The target was a glutaredoxin-like protein from Acidobacteriota. Its site combined a loop bearing a tryptophan, the neighbouring helix, and polar and charged residues on nearby segments.

Target sequence: MEVKVYGTSWCEDTQRTLKQLSGFGVAYEYIDIEQDTEAARWVREQNGGKQRTPTLEVGGQILSVPDEEELESVLREKGFMA

Starting antibody Fv: VH: QVQLVQSGAEVKKPGSSVKVSCKASGGDSDLYVVSWVRQAPGQGLEWMGWIIPLIDKTNYAQKFQGRVIITADESSNTAYMELNSLKSEDTAVYYCAKAVDDDDDDDDDGFTIKFSIWGQGTMVTVSS VL: DIVLTQTPLSLPVSLGDQASISCRSSQSVEDSDGYSYLHWYLQKPGQSPKLLIYKVSKRDSGVPDRFSGSGSGTDFTLKISRVEAEDLGVYFCSQIGRGRRLTFGAGTKLELK

Backbone model:
């Protein structure tokens, strides 16, 4: 059971999402796609060929650049939030 | 709107150190990338380094490697640049700048790295 | 590191002139995402640098449309269609491409004849 965040540290949306996850008390794995060409390709595959960051995997569900409301909803649905 | 306010001017002796602060306030004042750039009198802009506080990552220009330390305190939205072993050629205005990923183009499949928010500058004078 | 070479270093103009400033990089500034993170700043005397153009050709908020950027590969240009007095100052190109090591050109001083 895991939350993964694929992004770059230079992306404001990525940093915002990481801060939201921390604020929710949700543990996550951060994958820096600038350092991982395979992960970057996977991100593009999930986004119609575009490198959209952050792209998350939340209990098997893929979220592309979610807003806080969507992220919180999926986290609760998947059991990552109490 | 977000503002960067830097600490005041300093006069230093050769061989000493200086630590300049840069506080973000107003709007979305979170630190996510802060760069330090200096400008000697009558000269161009010279990058010193940047910090990404969330992942505790820094990168320094080769010229300053070993003399510069860039840190941040996320709880106070303040970044710091410390320059050690000061020499007269370190006399300059020191700027902090905050990156903003603000690209309103719908077809972008990347992000924008631009430094659109700058502090007012801090004059550091090194003289014997 | 990527070296940016600006020409000319000084550009004397009359108000209303078209101005053109060149920035050449020592290697491609294109990132892995296909974009070139080449930017242009204006610094007026006693002021902090102000971002004008980012990603080669995009104007930052509030920048008049008389400013335009173009280029690709290693050759980039900033144009001002009709110079106004508020446009005088020093223009810098900058890049933050692969490696994320920021560099600046030496600057071009736009000044009255």
């Amino acid at each position: 059971m895991e939350v993964k965040v694929y992004g770059t540290s230079w992306c404001e949306d990525t940093q915002r999402t990481l801060k939201q996850l921390s604020g929710f008390g949700v543990a996550y794995e951060y994958i820096d796609i600038e350092q991982d060409t395979e992960a970057a390709r996977w991100v593009r595959e999930q986004n119609g060929g575009k490198q959209r960051t952050p792209t998350l995997e939340v209990g098997g569900q893929i979220l592309s650049v979610p807003d806080e409301e969507e992220l919180e909803s999926v986290l609760r649905e998947k059991g990552f939030m109490a | 709107q977000v503002q960067l306010v830097q600490s005041g001017a300093e006069v230093k002796k050769p061989g000493s150190s200086v630590k300049v602060s840069c506080k973000a306030s107003g709007g979305d004042s979170d630190l996510y990338v802060v760069s330090w750039v200096r400008q000697a009198p009558g000269q161009g802009l010279e990058w010193m380094g940047w910090i990404i506080p969330l992942i505790d990552k820094t990168n320094y220009a080769q010229k300053f490697q070993g003399r510069v330390i860039i840190t941040a305190d996320e709880s106070s939205n303040t970044a710091y640049m410390e320059l050690n072993s000061l020499k007269s050629e370190d006399t300059a205005v020191y700027y902090c700048a905050k990156a903003v990923d603000d690209d309103d183009d719908d077809d972008d499949d990347g992000f924008t790295i631009k430094f659109s928010i700058w502090g007012q500058g801090t004059m550091v004078t090194v003289s014997s | 590191d990527i070296v940016l070479t600006q020409t000319p270093l000084s550009l004397p103009v009359s108000l209303g002139d078209q101005a053109s400033i060149s920035c050449r990089s020592s290697q491609s500034v294109e990132d892995s995402d296909g974009y070139s993170y080449l930017h242009w700043y204006l610094q007026k005397p006693g002021q902090s640098p102000k971002l004008l153009i980012y990603k080669v050709s995009k104007r930052d908020s509030g920048v008049p449309d008389r400013f335009s950027g173009s280029g690709s590969g290693t050759d980039f240009t900033l144009k001002i269609s009709r110079v106004e007095a508020e446009d005088l100052g020093v223009y810098f190109c900058s890049q933050i491409g692969r490696g994320r090591r920021l560099t600046f050109g030496a600057g071009t001083k736009l000044e009255l004849k």

Each chain is numbered sequentially, without an antibody numbering scheme. All structures were predicted, and every binding outcome was computed from their interfaces rather than measured.

In the starting model, target Trp10 lay among heavy-chain Val33, Trp50, Ile52, Phe111, Ile113 and Phe115 and light-chain Ile96 and Arg100. Heavy-chain Tyr32 and Leu54 rested against the target helix that carries Glu12, Gln15, Leu18 and Lys19. This design served as the first lead.

## Step 1: Heavy-chain 32 and 101

With glycine in place of heavy-chain Tyr32 and glutamine in place of heavy-chain Asp101, the design ranked about level with the current lead, and neither substitution was kept. In CDR-H1, the tyrosine had packed against target Glu12 and Gln15, with a backbone hydrogen bond to the latter, whereas glycine only grazed Gln15. In CDR-H3, glutamine lay against target Glu12 as aspartate had.

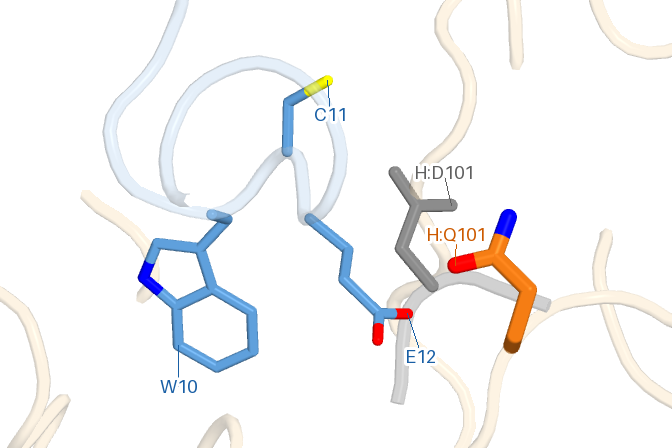
Glutamine in place of heavy-chain Asp101 near target Trp10, Cys11 and Glu12, with the old side chain gray, the new one orange and target residues blue. Throughout, dashed lines are the polar contacts of just the one model drawn; only those that persist from model to model count as bonds in the text.

## Step 2: Heavy-chain 52 and 57

Serine in place of heavy-chain Ile52 and glutamate in place of heavy-chain Lys57, both in CDR-H2, ranked lower and were dropped. Isoleucine had packed against target Ser9 and Trp10, while lysine had no steady partner. The variant could not be placed reliably, so lost hydrophobic cover for Trp10 was only a possible cause, as was the charge reversal.

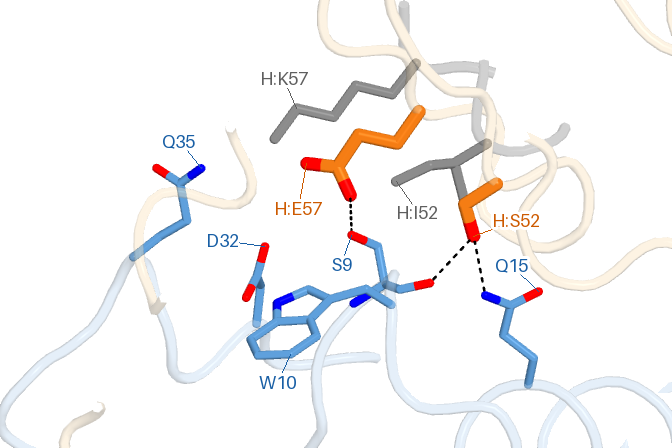
Serine and glutamate in place of heavy-chain Ile52 and Lys57, with target Ser9, Trp10 and Asp32.

## Step 3: Heavy-chain 108 and light-chain 100

A variant with glutamate in place of heavy-chain Asp108 and tyrosine in place of light-chain Arg100 underperformed in silico and was set aside. The aspartate had merely brushed target Arg52, but the CDR-L3 arginine had packed against target Trp10 and formed a salt bridge with Glu34. Tyrosine cannot supply that charge, a plausible explanation, although the new pose was uncertain.

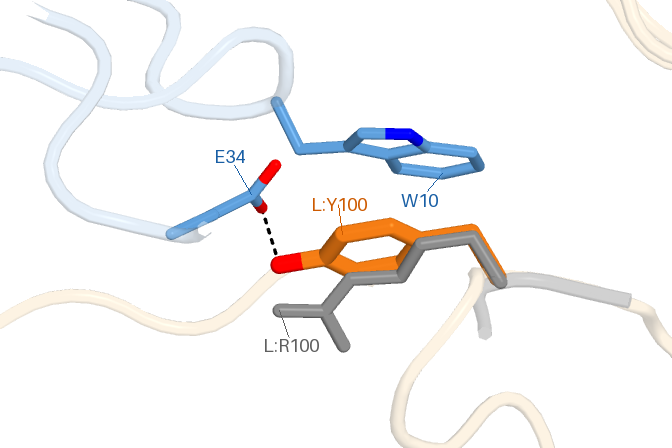
Tyrosine in place of light-chain Arg100, with target Trp10 and Glu34.

## Step 4: Heavy-chain 54 and 111

Valine in place of heavy-chain Leu54 and tyrosine in place of heavy-chain Phe111 improved the modelled interface, and both entered the current lead. The shorter valine in CDR-H2 retained leucine's contacts with target Gln15, Leu18 and Lys19. In CDR-H3, tyrosine stayed against target Trp10 and Cys11 but left Thr8. These contacts did not explain the gain or assign it to either substitution.

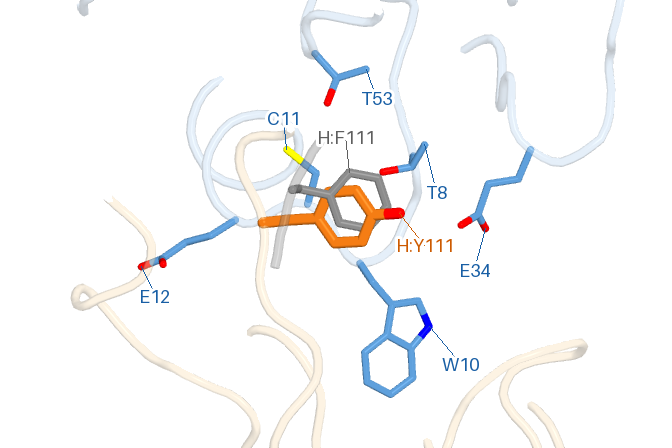
Tyrosine in place of heavy-chain Phe111, with target Thr8, Trp10 and Cys11.

## Step 5: Heavy-chain 50 and 110

With valine in place of heavy-chain Trp50 and phenylalanine in place of heavy-chain Gly110, the design was predicted to bind far worse and was discarded. The tryptophan had packed against target Trp10, and the glycine had lightly touched target Cys11 and Asp13. No dependable pose emerged. Losing a broad aromatic surface, stiffening CDR-H3, or both could have been responsible.

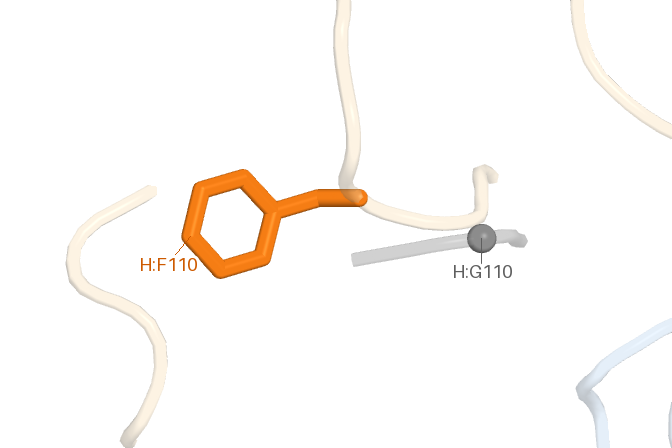
Phenylalanine in place of heavy-chain Gly110, laid onto the earlier design's pose, with no target residue close enough to draw.

## Step 6: Heavy-chain 101

Glutamine in place of heavy-chain Asp101, this time alone, left the ranking essentially unchanged and was not retained. Aspartate had scarcely reached target Glu12, whereas glutamine packed against it and hydrogen-bonded to its backbone. An added hydrogen bond was thus no guarantee of a higher rank.

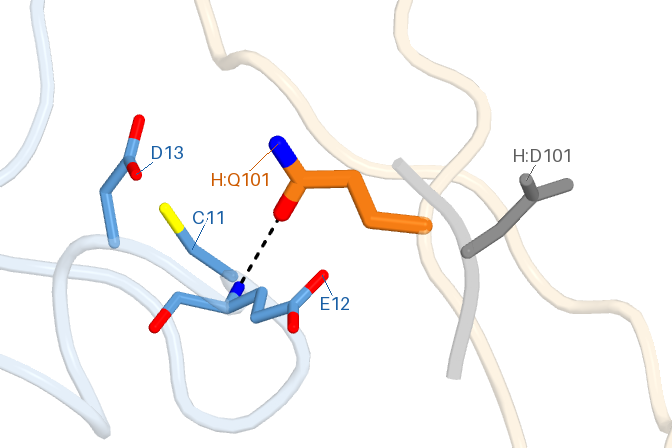
Glutamine in place of heavy-chain Asp101, with target Cys11, Glu12 and Asp13.

## Step 7: Heavy-chain 50 and 57

Leucine in place of heavy-chain Trp50 and histidine in place of heavy-chain Lys57 ranked far lower, so the current lead stood. In that lead, the tryptophan met target Trp10 and the lysine formed a salt bridge with target Asp32. The variant's position was unresolved, but a smaller aliphatic group and a mostly neutral histidine probably served those partners poorly.

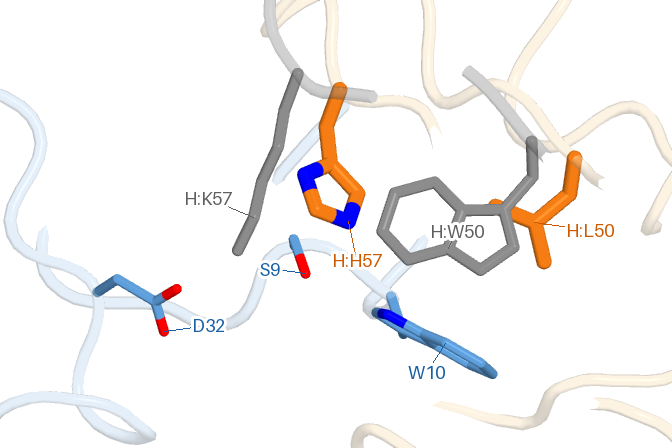
Leucine and histidine in place of heavy-chain Trp50 and Lys57, with target Ser9, Trp10 and Asp32.

## Step 8: Heavy-chain 113 and light-chain 36

Valine in place of heavy-chain Ile113 and asparagine in place of light-chain Ser36 made little difference in silico, and neither was adopted. Valine preserved the packing against target Trp10, suggesting tolerance for a slightly smaller hydrophobic group. The CDR-L1 position made no lasting target contact with either side chain.

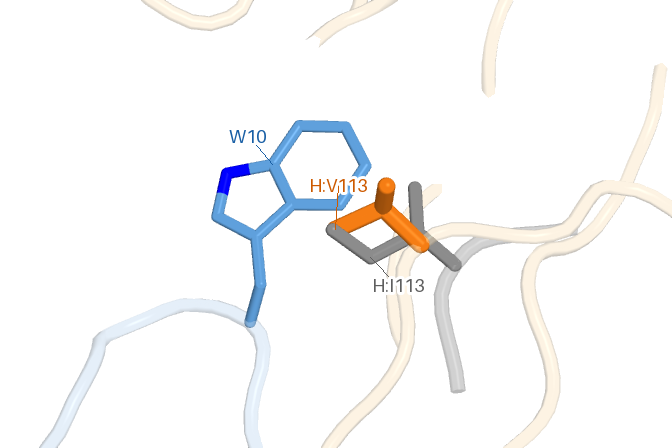
Valine in place of heavy-chain Ile113, with target Trp10.

## Step 9: Heavy-chain 32

Glycine in place of heavy-chain Tyr32, now on its own, outperformed the current lead in silico and was carried forward. Packing against target Glu12 and Gln15 and the backbone hydrogen bond gave way to a faint touch on Gln15, so the contacts did not account for the gain. The neutral result in step 1 had involved a different lead and a second substitution, suggesting that context mattered.

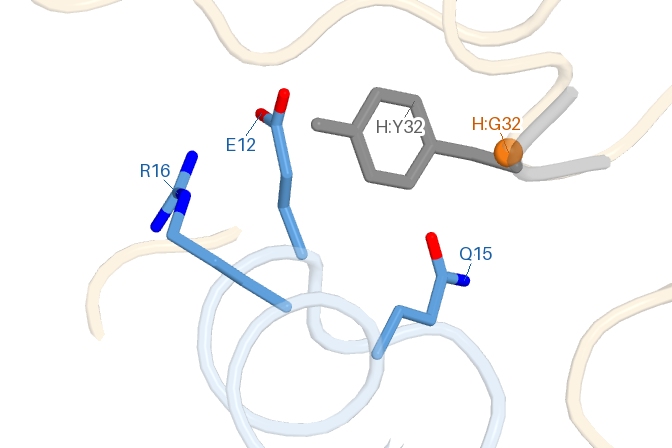
Glycine in place of heavy-chain Tyr32, with target Glu12, Gln15 and Arg16.

## Step 10: Heavy-chain 54

With aspartate in place of heavy-chain Val54, the modelled interface deteriorated sharply, and valine stayed. It had nestled against target Gln15, Leu18 and Lys19, whereas the variant gave no trustworthy pose. Despite the nearby lysine, the cost of stripping water from a carboxylate beside Leu18 was probably too great.

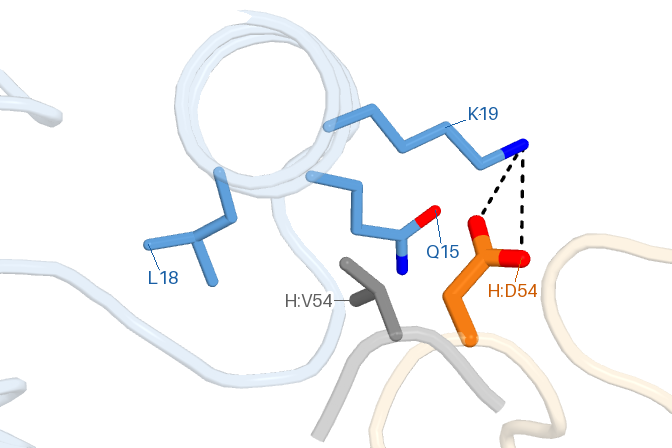
Aspartate in place of heavy-chain Val54, with target Gln15, Leu18 and Lys19.

## Step 11: Heavy-chain 52 and light-chain 96

Asparagine in place of heavy-chain Ile52 and phenylalanine in place of light-chain Ile96 ranked far lower and were rejected. Asparagine exchanged packing against target Ser9 and Trp10 for a hydrogen bond to Ser9, while phenylalanine still met Trp10.

The pose also shifted. Heavy-chain Val54 lost target Lys19 and gained Ser9, and heavy-chain Asp101 reached target Cys11. Heavy-chain Tyr111 left target Trp10 and Cys11, its backbone instead hydrogen-bonding to that of Gln51. Altered polarity or bulk around Trp10 may have disturbed the wider fit.

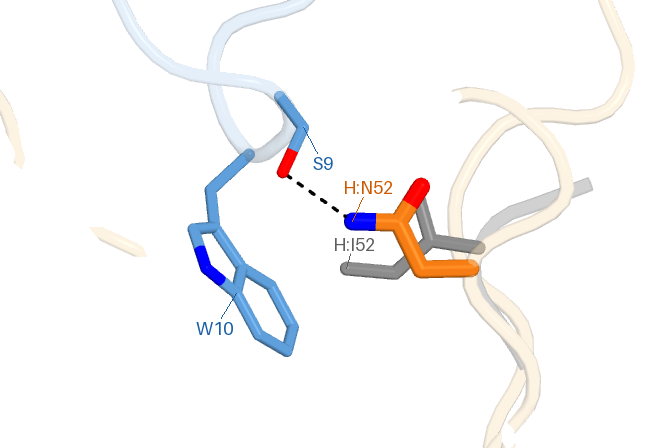
Asparagine in place of heavy-chain Ile52, with target Ser9 and Trp10 and the old binder laid onto the new pose.

## Step 12: Heavy-chain 55 and 101

A design with leucine in place of heavy-chain Ile55 and glutamine in place of heavy-chain Asp101 was predicted to bind better and became the current lead. Isoleucine had packed against only target Tyr30, but the differently branched leucine also reached Ser9 and Leu18. Glutamine kept contact with target Glu12 while removing a negative charge beside it. Its earlier neutral showing pointed toward leucine, though either substitution could have contributed here.

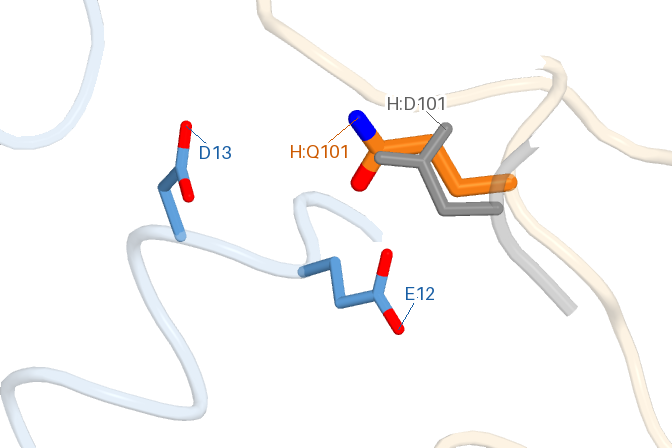
Glutamine in place of heavy-chain Asp101, with target Glu12 and Asp13.

## Step 13: Heavy-chain 54 and 101

Glutamine in place of heavy-chain Val54 and methionine in place of heavy-chain Gln101 underperformed badly in silico and were dropped. Valine had sat against target Gln15, Leu18 and Lys19, and the outgoing glutamine against Glu12; the new contacts could not be modelled with confidence. A polar group near Leu18 may again have been costly, but methionine's share was unknown.

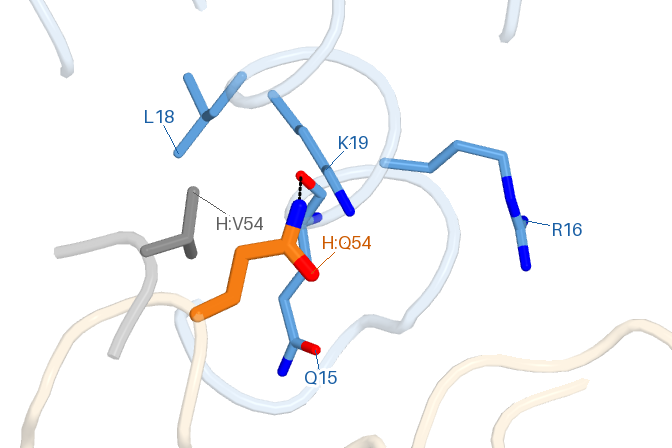
Glutamine in place of heavy-chain Val54, with target Gln15, Arg16, Leu18 and Lys19.

## Step 14: Heavy-chain 110 and light-chain 96

Histidine in place of heavy-chain Gly110 and leucine in place of light-chain Ile96 ranked higher, and both were kept. Histidine, like glycine, had no steady target partner, and leucine in CDR-L3 met target Trp10 as isoleucine had. Elsewhere, heavy-chain Asp109 gained packing against target Gln51. A subtly reshaped CDR-H3 or a closer fit around Trp10 might have helped.

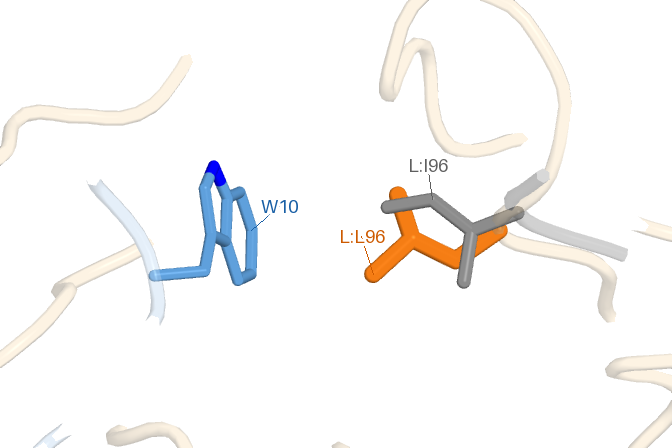
Leucine in place of light-chain Ile96, with target Trp10.

## Step 15: Heavy-chain 55 and 100

With isoleucine in place of heavy-chain Leu55 and asparagine in place of heavy-chain Val100, the modelled interface deteriorated, and the current lead remained. Isoleucine held target Tyr30 but lost Ser9 and Leu18, while asparagine gave up valine's slight touch on target Glu12. This agreed with step 12 on the likely value of leucine's reach, again without isolating it.

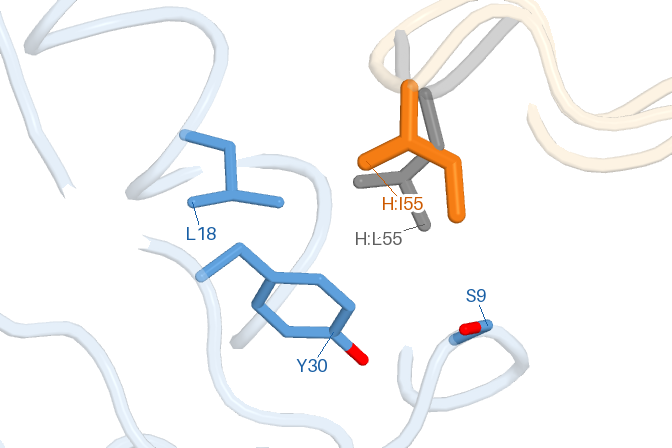
Isoleucine in place of heavy-chain Leu55, with target Ser9, Leu18 and Tyr30.

## Step 16: Heavy-chain 54 and 111

Leucine in place of heavy-chain Val54 and phenylalanine in place of heavy-chain Tyr111 were predicted to make binding far worse, so this reversal of step 4 was discarded. Leucine contacted target Gln15 and Lys19 but missed Leu18, which heavy-chain Leu55 also lost. Phenylalanine met target Thr8 instead of Cys11. Uncovering Leu18 offered a likely, if partial, explanation.

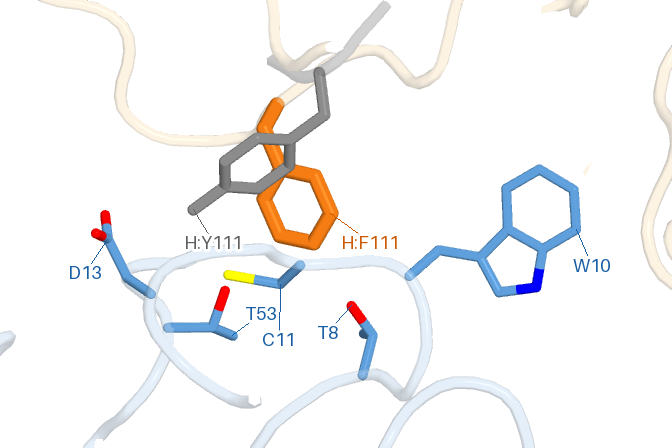
Phenylalanine in place of heavy-chain Tyr111, with target Thr8, Trp10 and Cys11.

## Step 17: Heavy-chain 103 and 114

Tyrosine in place of heavy-chain Asp103 and phenylalanine in place of heavy-chain Lys114 ranked on a par with the current lead and were not taken up. Neither original CDR-H3 residue had consistently engaged the target, nor did phenylalanine, but tyrosine hydrogen-bonded to target Asp13. Heavy-chain Ile52 and Gln101 also gained packing against target Gln15 and Cys11, respectively, without evident benefit.

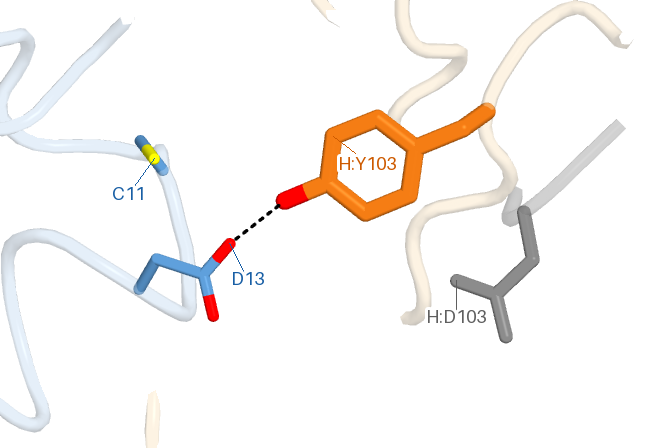
Tyrosine in place of heavy-chain Asp103, with target Cys11 and Asp13 and the old binder laid onto the new pose.

## The resulting design

The best design was the lead from step 14, which ranked far higher than the start and had a confidently predicted interface. It carried heavy-chain Gly32, Val54, Leu55, Gln101, His110 and Tyr111, together with light-chain Leu96.

Final sequence: VH: QVQLVQSGAEVKKPGSSVKVSCKASGGDSDLGVVSWVRQAPGQGLEWMGWIIPVLDKTNYAQKFQGRVIITADESSNTAYMELNSLKSEDTAVYYCAKAVQDDDDDDDDHYTIKFSIWGQGTMVTVSS VL: DIVLTQTPLSLPVSLGDQASISCRSSQSVEDSDGYSYLHWYLQKPGQSPKLLIYKVSKRDSGVPDRFSGSGSGTDFTLKISRVEAEDLGVYFCSQLGRGRRLTFGAGTKLELK

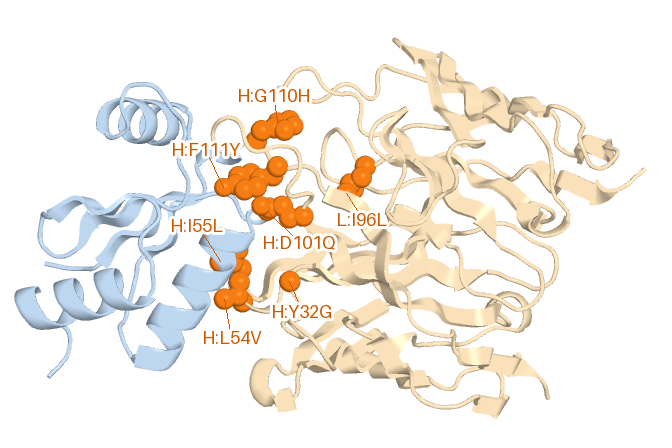
The whole final complex, with the target pale blue, the binder pale orange and side chains that differ from the start as orange spheres.

The predictions favored a largely hydrophobic enclosure for target Trp10, built from heavy-chain Val33, Trp50, Ile52, Ala99, Ile113 and Phe115 and light-chain Leu96 and Arg100. Around target Leu18 they favored nonpolar side chains of particular shapes, a compact valine at heavy-chain 54 beside leucine at 55. The best model also had heavy-chain Tyr111 against target Cys11, uncharged heavy-chain Gln101 against target Glu12, and glycine at heavy-chain 32. Salt bridges joined heavy-chain Asp30, Lys57 and Asp108 to target Lys19, Asp32 and Lys50, respectively, and light-chain Arg100 to target Glu34.

The clearest thing to avoid was aspartate at heavy-chain 54. Paired substitutions also argued, less directly, against glutamine there, smaller aliphatic residues at heavy-chain 50, polar residues at heavy-chain 52, and loss of positive charge at heavy-chain 57 or light-chain 100. Extra hydrogen bonds alone brought no clear gain; the predictions favored well-fitted nonpolar packing around target Trp10 and Leu18, bordered by complementary charges.